# Mutations in a minibinder against DNA protection during starvation protein

The target is DNA protection during starvation protein.

Target sequence: MALNHTRNTLGEKIRIESVNQLNRGLINGIDVQRQAKQAHWNVHGPGFIELHLLFDEVYNAAIEWADLCAERLVALGGVADGRVQTVAQKTELPTYKNEFKRGLDHAAALAEALAAYGEIIRGLIDASAEIGDATTSDVFTEISRGVDDHLWKVEAHLRGE

Starting binder sequence: NRERDARRLARIIASGDYRGNADELEEIFRRSDDAENRGHAAFLLAAGDRRRYAEYVRYYQKYYRQWMRENGDDDDDYFGRR

Predicted complex (target, then binder):
Amino acid sequence: MALNHTRNTLGEKIRIESVNQLNRGLINGIDVQRQAKQAHWNVHGPGFIELHLLFDEVYNAAIEWADLCAERLVALGGVADGRVQTVAQKTELPTYKNEFKRGLDHAAALAEALAAYGEIIRGLIDASAEIGDATTSDVFTEISRGVDDHLWKVEAHLRGE
Amino acid sequence: NRERDARRLARIIASGDYRGNADELEEIFRRSDDAENRGHAAFLLAAGDRRRYAEYVRYYQKYYRQWMRENGDDDDDYFGRR
């Protein structure tokens, strides 16, 4: 992979690896974003407006997580690839079923996506630190805090079942 | 008044400013005799203050169970299709 020119002093081999890691975070973050919006559209019934709002909160957070990945990798000389065709080919998240019956089924599916994304992001924290890109590791750490927070809110609705 | 409180909640939701409207939300949560309006207020208070999330979840689960007894099917398919 050839990088765009930059005066960034991080070594080119490190920047290439960081760009690949950040694109992985971007692709999976976009899938989380879409699954949250899918849940938001399809949840219904009295007493579940709160899930409707929570799922849109997750959607908006996932927009920010994707932006953090994309803007960092572009700053390193990479080219972000968040196209829907790329996400469809490369996502590592479980498939969201389009036939759930209950609002809590949607919450459970989104919790699985958030957990899978969180695992990927935690791995990327370690991988980026190991290659010597502490700033990219910090970006993934910020995302990890957000993912864990939103997973907790979603799972709070599933507790006591 | 249920309709008035519902309009107040809709305005606050549209604004996105849950912290700035916490006093109004607290009033609705404490005073409303409508379970749906109280649930919305509890959620918005918790959205503005994470420390209240456990309180909101307890209220959500209570309201959900009550709603299911009054409107649900024992086969548990209310949230989705019938």
């Amino acid at each position: 992979m050839a990088l765009n020119h930059t005066r960034n002093t991080l070594g080119e081999k490190i920047r290439i690896e960081s760009v690949n890691q950040l694109n992985r975070g971007l692709i999976n973050g976009i899938d989380v974003q879409r699954q949250a919006k899918q849940a938001h559209w399809n949840v219904h019934g009295p007493g579940f407006i709160e899930l409707h709002l929570l799922f849109d909160e997750v959607y908006n957070a996932a927009i920010e997580w994707a932006d953090l990945c994309a803007e960092r990798l572009v700053a390193l000389g990479g080219v972000a690839d968040g196209r829907v065709q790329t996400v469809a080919q490369k996502t590592e998240l479980p498939t969201y079923k389009n036939e759930f019956k209950r609002g809590l089924d949607h919450a459970a599916a989104l919790a699985e996506a958030l957990a899978a994304y969180g695992e990927i992001i935690r791995g990327l924290i370690d991988a980026s630190a190991e290659i010597g890109d502490a700033t990219t590791s910090d970006v993934f750490t910020e995302i990890s805090r957000g993912v864990d927070d939103h997973l907790w809110k979603v799972e709070a609705h599933l507790r006591g079942e | 008044n249920r309709e008035r409180d519902a309009r107040r909640l809709a305005r606050i939701i549209a604004s996105g400013d849950y912290r700035g409207n916490a006093d109004e939300l607290e009033e609705i949560f404490r005073r409303s005799d409508d379970a749906e309006n109280r649930g919305h207020a509890a959620f918005l208070l918790a959205a503005g203050d994470r420390r209240r999330y456990a309180e909101y979840v307890r209220y959500y689960q209570k309201y959900y169970r009550q709603w299911m007894r009054e409107n649900g099917d024992d086969d548990d398919d209310y949230f989705g299709r019938r």

All structures and outcomes described here are computed predictions, not laboratory measurements.

## Mutant 1: W to Y at position 67

With W to Y at position 67, we expect stronger binding than for the starting design, and the mutation is kept. Both rings rest against target P46 from the binder's helix 4. The smaller tyrosine may fit this loop more comfortably, but the unchanged contact does not explain the gain.

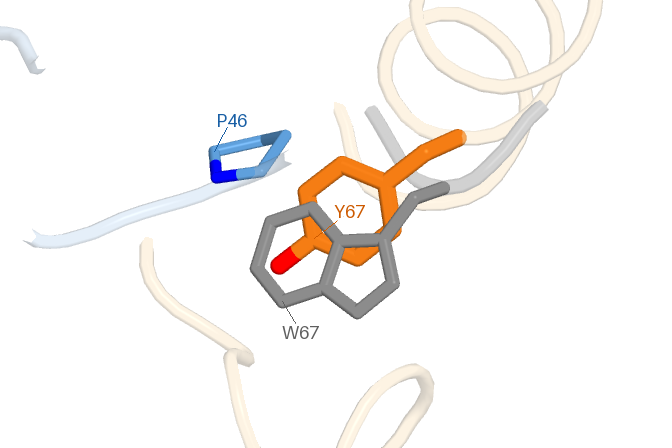
W to Y at position 67 beside target P46, with the old side chain gray, the new one orange and the target blue. Dashes in these pictures mark polar contacts in a single prediction; the text counts only contacts that most of the models share.

## Mutant 2: Y to Q at position 56

Placed in the best design so far, Y to Q at position 56 shifts predicted binding sharply for the worse. The helix 4 tyrosine lies against target E50 and H157 and hydrogen bonds to the histidine. Glutamine yields no reliable model of the complex, probably because it cannot replace the ring's broad surface. Tyrosine stays.

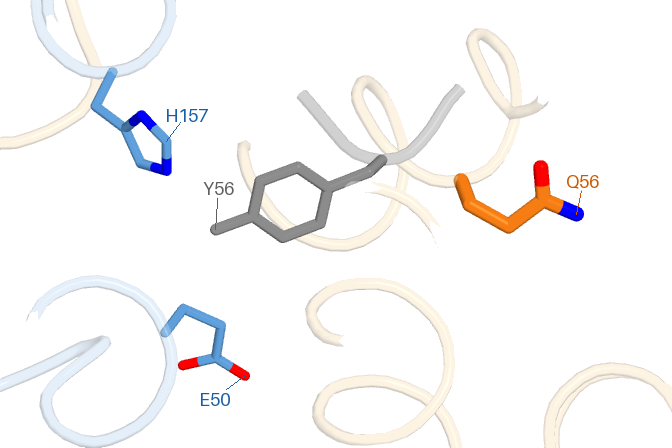
Y to Q at position 56, overlaid on the earlier pose, with target E50 and H157.

## Mutant 3: Y to Q at position 64

Introduced into the binder, Y to Q at position 64 severely compromises predicted affinity and is dropped. The helix 4 tyrosine touches target P46 and L104, whereas the mutant has no dependable binding arrangement. A polar amide seems poorly matched to these nonpolar neighbors.

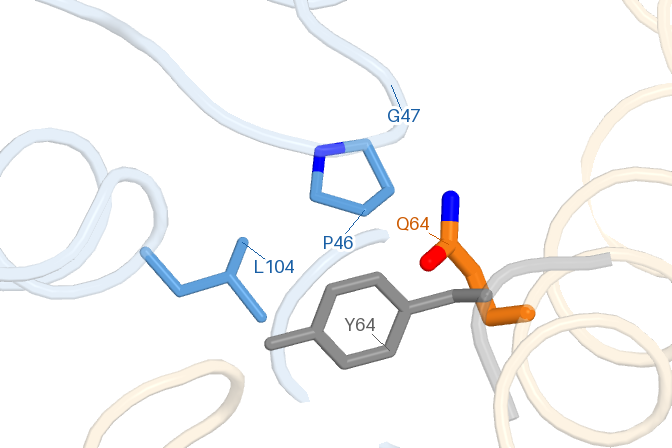
Y to Q at position 64, with target P46, G47 and L104.

## Mutant 4: G to S at position 39

The sequence containing G to S at position 39 is predicted to bind more tightly and becomes the best design so far. Glycine in helix 3 only grazes target E50, while serine hydrogen bonds to it. Elsewhere, binder D75 gains a salt bridge to target R102, and binder Y78 meets target L104 and L158, so the benefit may extend beyond the new hydroxyl.

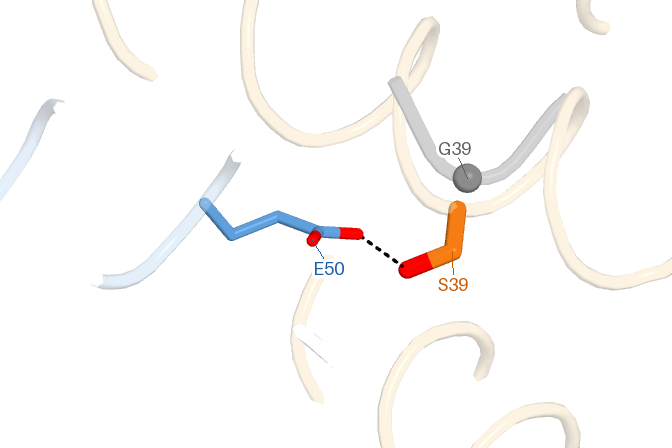
G to S at position 39, with target E50.

## Mutant 5: K to R at position 62

The form with K to R at position 62 is predicted to perform far worse than the best design so far. The helix 4 lysine has no lasting target contact, and arginine preserves its charge, yet the mutant cannot be placed with confidence. The contacts offer no explanation, and lysine stays.

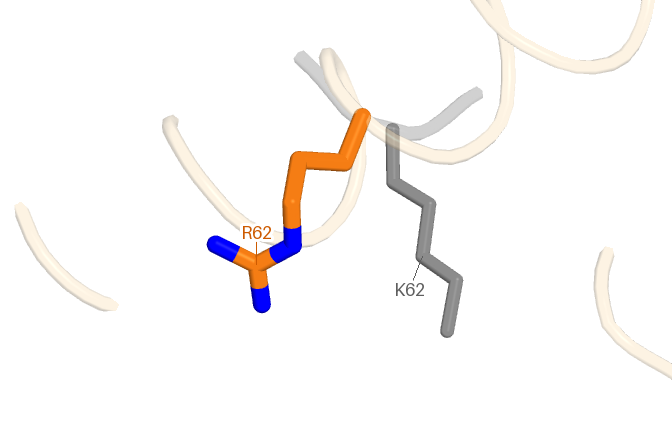
K to R at position 62, with no target residue near enough to draw.

## Mutant 6: Y to L at position 64

Set against the best design so far, the mutant with Y to L at position 64 is a stronger predicted binder and is carried forward. Leucine keeps the contact with target P46 and trades L104 for G47. The binder shifts: its F43 and V57 now touch target H157, and its Y53 hydrogen bonds to that residue. Binder S39 loses its bond to target E50, and binder H40 its packing against target I49 and E50. Given the glutamine result, position 64 appears to need nonpolar surface but not a ring.

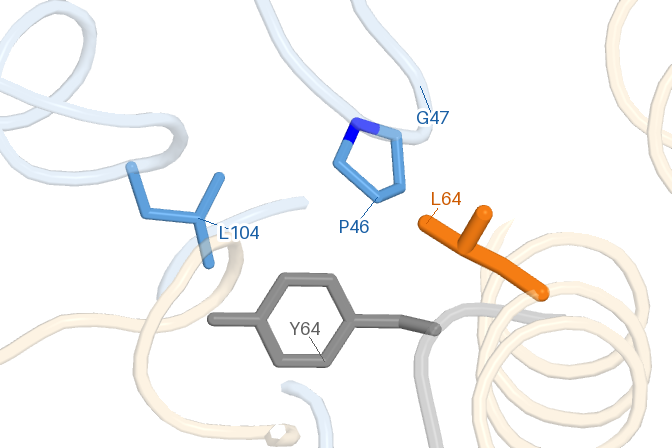
Y to L at position 64, with target P46, G47 and L104.

## Mutant 7: R to P at position 65

For R to P at position 65, we expect much weaker binding, so arginine stays. It forms a salt bridge with target E161, whereas the mutant has no trustworthy bound model. Proline removes the charge and lacks a backbone amide hydrogen, so it may also disrupt helix 4.

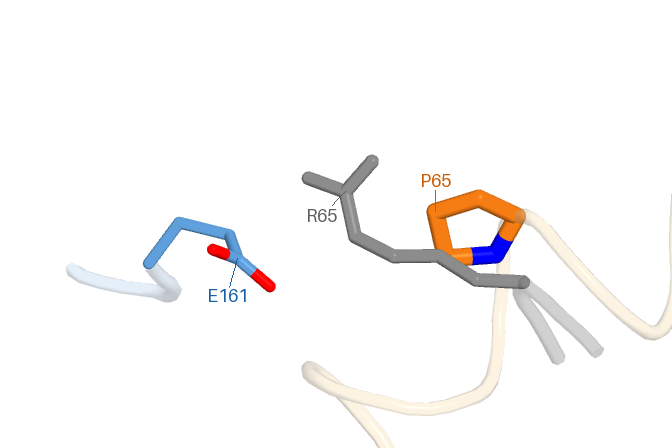
R to P at position 65, overlaid on the earlier pose, with target E161.

## Mutant 8: V to K at position 57

V to K at position 57 causes a large unfavorable shift in predicted binding and is discarded. Valine in helix 4 sits against target H157; with lysine, the binder's placement is uncertain. A long, charged side chain probably fits this close contact badly.

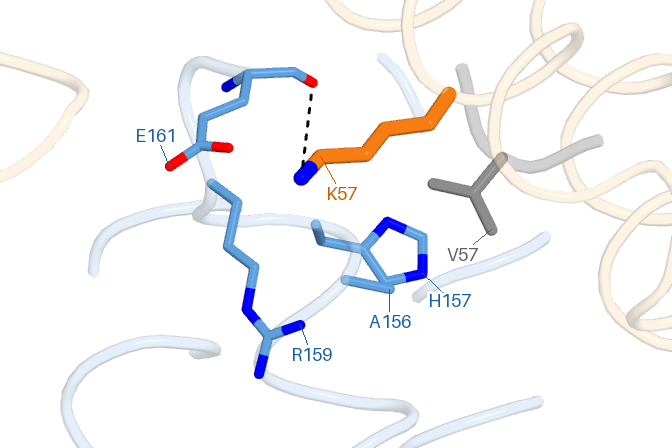
V to K at position 57, with target A156, H157, R159 and E161.

## Mutant 9: Q to H at position 61 and Y to L at position 78

Introduced together, Q to H at position 61 and Y to L at position 78 lower predicted affinity, and neither is kept. The helix 4 glutamine hydrogen bonds to the backbone of target H157, while histidine simply rests against that residue. The loop tyrosine covers target P46, G47, L51, G103 and L104, with a backbone-to-backbone hydrogen bond to L104. Leucine retains only packing with G103 and L104. Either loss could be responsible.

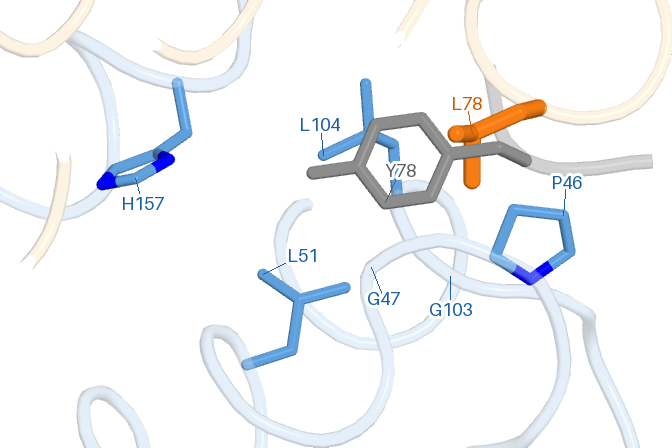
Y to L at position 78, with target P46, G47, L51, G103, L104 and H157.

## Mutant 10: Y to H at position 53

The sequence containing Y to H at position 53 is predicted to bind far more loosely and is set aside. From helix 4, tyrosine spans target W152, K153 and A156 and hydrogen bonds to H157. Histidine gives no convincing complex, perhaps because its smaller ring cannot do both jobs.

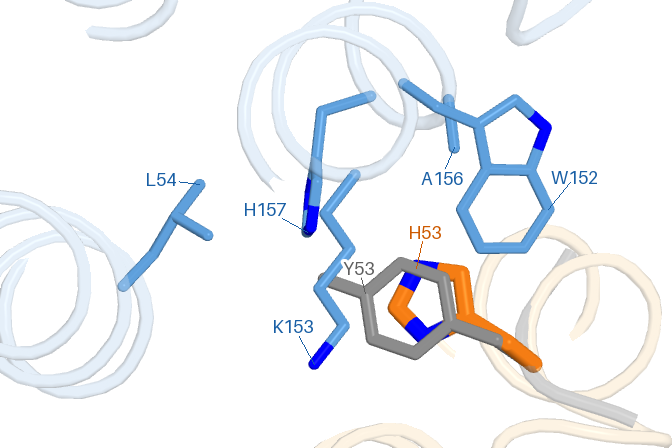
Y to H at position 53, overlaid on the earlier pose, with target L54, W152, K153, A156 and H157.

## Mutant 11: Y to E at position 60

With Y to E at position 60, predicted performance falls far below that of the best design so far. The helix 4 tyrosine lies against target E50 and H157 and hydrogen bonds to the backbone of G47. Glutamate leaves the bound structure unresolved, plausibly because it removes the ring and brings negative charge toward target E50. Tyrosine stays.

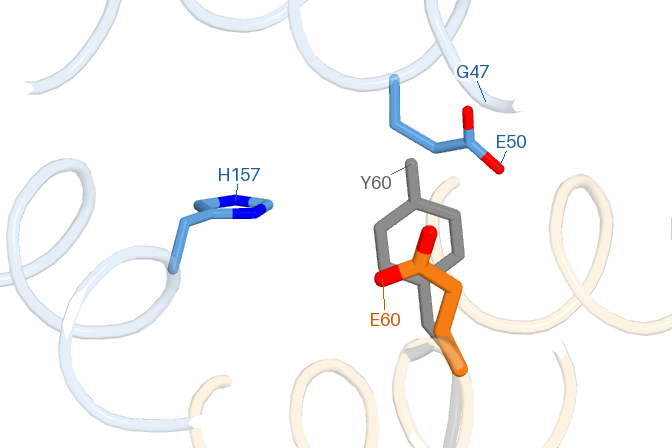
Y to E at position 60, with target G47, E50 and H157.

## Mutant 12: Q to L at position 61

The mutant with Q to L at position 61 is a much weaker predicted binder and is dropped. Leucine's side chain cannot reproduce glutamine's hydrogen bond to the backbone of target H157, and no reliable pose emerges. This suggests that the polar link matters.

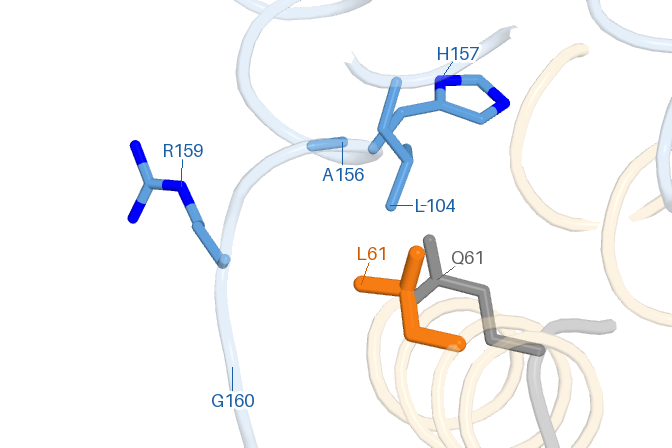
Q to L at position 61, with target L104, A156, H157, R159 and G160.

## Mutant 13: L to Y at position 64 and R to N at position 81

For L to Y at position 64 with R to N at position 81, we expect weaker binding, and neither is kept. Tyrosine again touches target P46 and L104, while loop position 81 has no persistent contact in either form. The binder shifts, restoring its S39 bond to target E50 and its H40 packing on target I49 and E50. It loses the H40 hydrogen bond to target E50 and the links from F43 and Y53 to target H157. This largely reverses mutant 6, pointing to position 64, although position 81 may contribute.

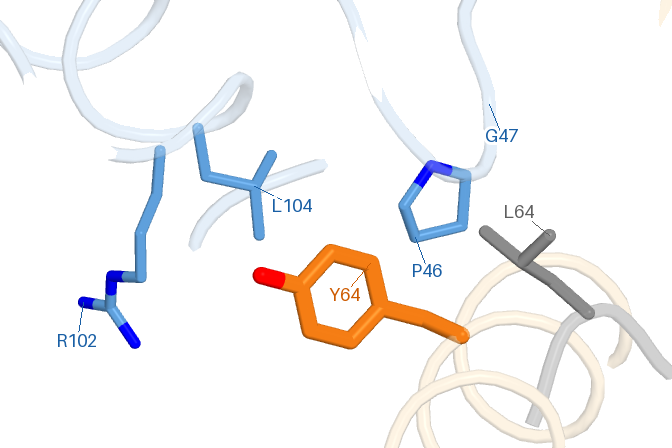
L to Y at position 64, with target P46, G47, R102 and L104.

## Mutant 14: F to H at position 43

Placed in the best design so far, F to H at position 43 greatly weakens predicted binding. Phenylalanine in helix 3 presses against target E50, L53 and H157, whereas the mutant has no well-defined placement. A smaller, more polar ring probably covers this patch poorly. Phenylalanine stays.

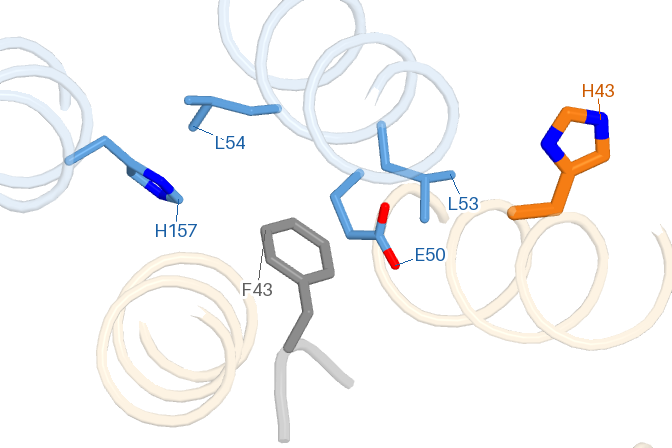
F to H at position 43, overlaid on the earlier pose, with target E50, L53, L54 and H157.

## Mutant 15: F to R at position 43

Introducing F to R at position 43 severely compromises predicted affinity, and the mutation is discarded. Arginine could in principle pair with target E50, but no credible complex results. Both replacements suggest that phenylalanine's nonpolar packing is what counts here.

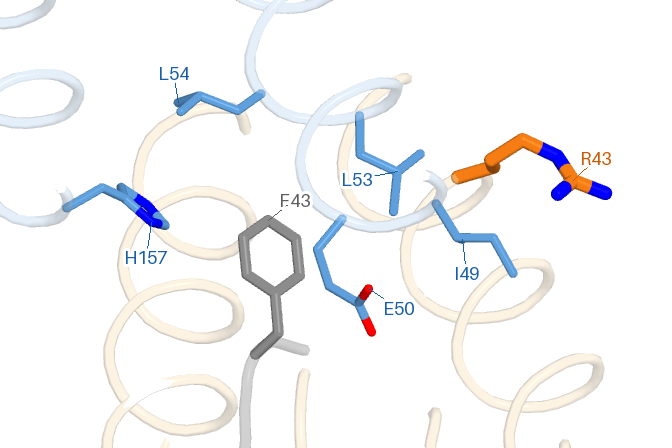
F to R at position 43, overlaid on the earlier pose, with target I49, E50, L53, L54 and H157.

## Mutant 16: A to M at position 47 and G to E at position 80

The sequence containing A to M at position 47 and G to E at position 80 is predicted to bind more tightly, and both are kept. Alanine in helix 3 makes no stable contact, whereas the longer methionine reaches target L53. Loop position 80 only brushes target D105 before and after.

Binder Y53 gains a hydrogen bond to the backbone of target K153, and binder D73 meets target P46. Less favorably, binder R82 approaches the similarly charged target R102, and binder F79 leaves target L104. Methionine's nonpolar contact is plausibly useful, but neither mutation is tested alone.

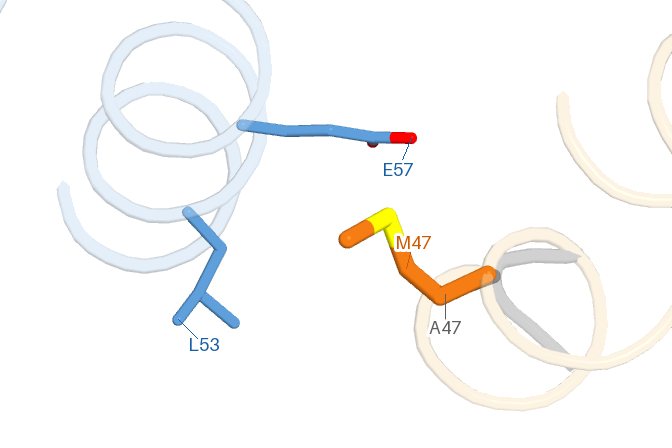
A to M at position 47, with target L53 and E57.

## Mutant 17: V to L at position 57

The form with V to L at position 57 is predicted to perform far worse than the best design so far, so valine stays. Leucine touches target A156 as well as H157. However, binder Y60 loses target H157, binder D73 loses target P46, and binder Y78 trades target G47 for P46. As with lysine, the longer side chain may crowd the interface.

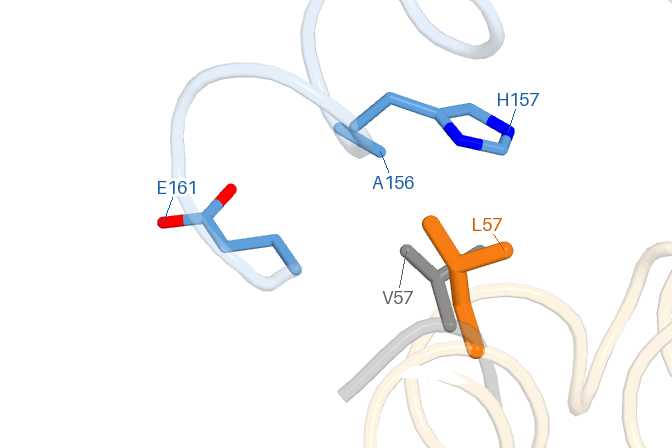
V to L at position 57, with target A156, H157 and E161.

## The resulting design

Mutant 16 is the best overall, with a confidently modelled interface and far better predicted binding than the start. It carries W to Y at position 67, G to S at 39, Y to L at 64, A to M at 47 and G to E at 80.

Final binder sequence: NRERDARRLARIIASGDYRGNADELEEIFRRSDDAENRSHAAFLLAMGDRRRYAEYVRYYQKYLRQYMRENGDDDDDYFERR

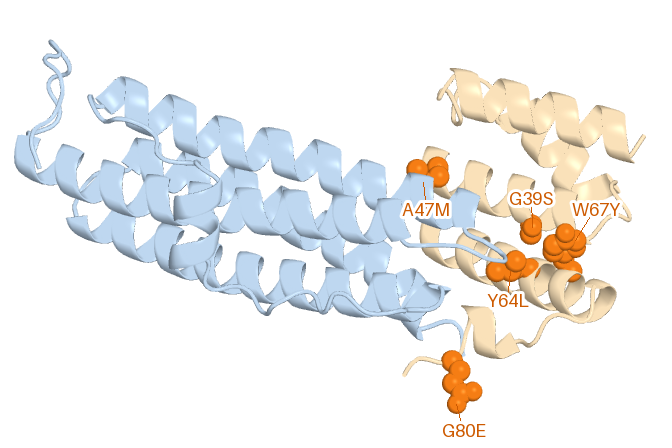
The final complex, with the target pale blue, the binder pale orange and side chains that differ from the start as orange spheres.

## What this target wants from a binder

The predictions favor large aromatic side chains around target E50 and H157: binder F43, Y53 and Y60. Tyrosine is also preferred at binder positions 56 and 67, and serine at 39, although none is a main contact in the final model.

They also favor a compact valine at binder position 57, a glutamine at 61 that bonds to the target backbone, and a nonpolar leucine at 64 against target P46 and G47. Binder M47 against target L53 and binder Y78 against target L51 and L104 are supported only by paired mutations. Salt bridges from binder R50, D77 and R82 to target D149, R102 and D105, respectively, add to the modelled interface but are untested.

The predictions disfavor smaller polar or charged replacements for the central rings, longer side chains at 57, leucine at 61, glutamine at 64 and proline at 65. Even arginine for lysine at 62, which has no lasting target contact, is predicted to be costly.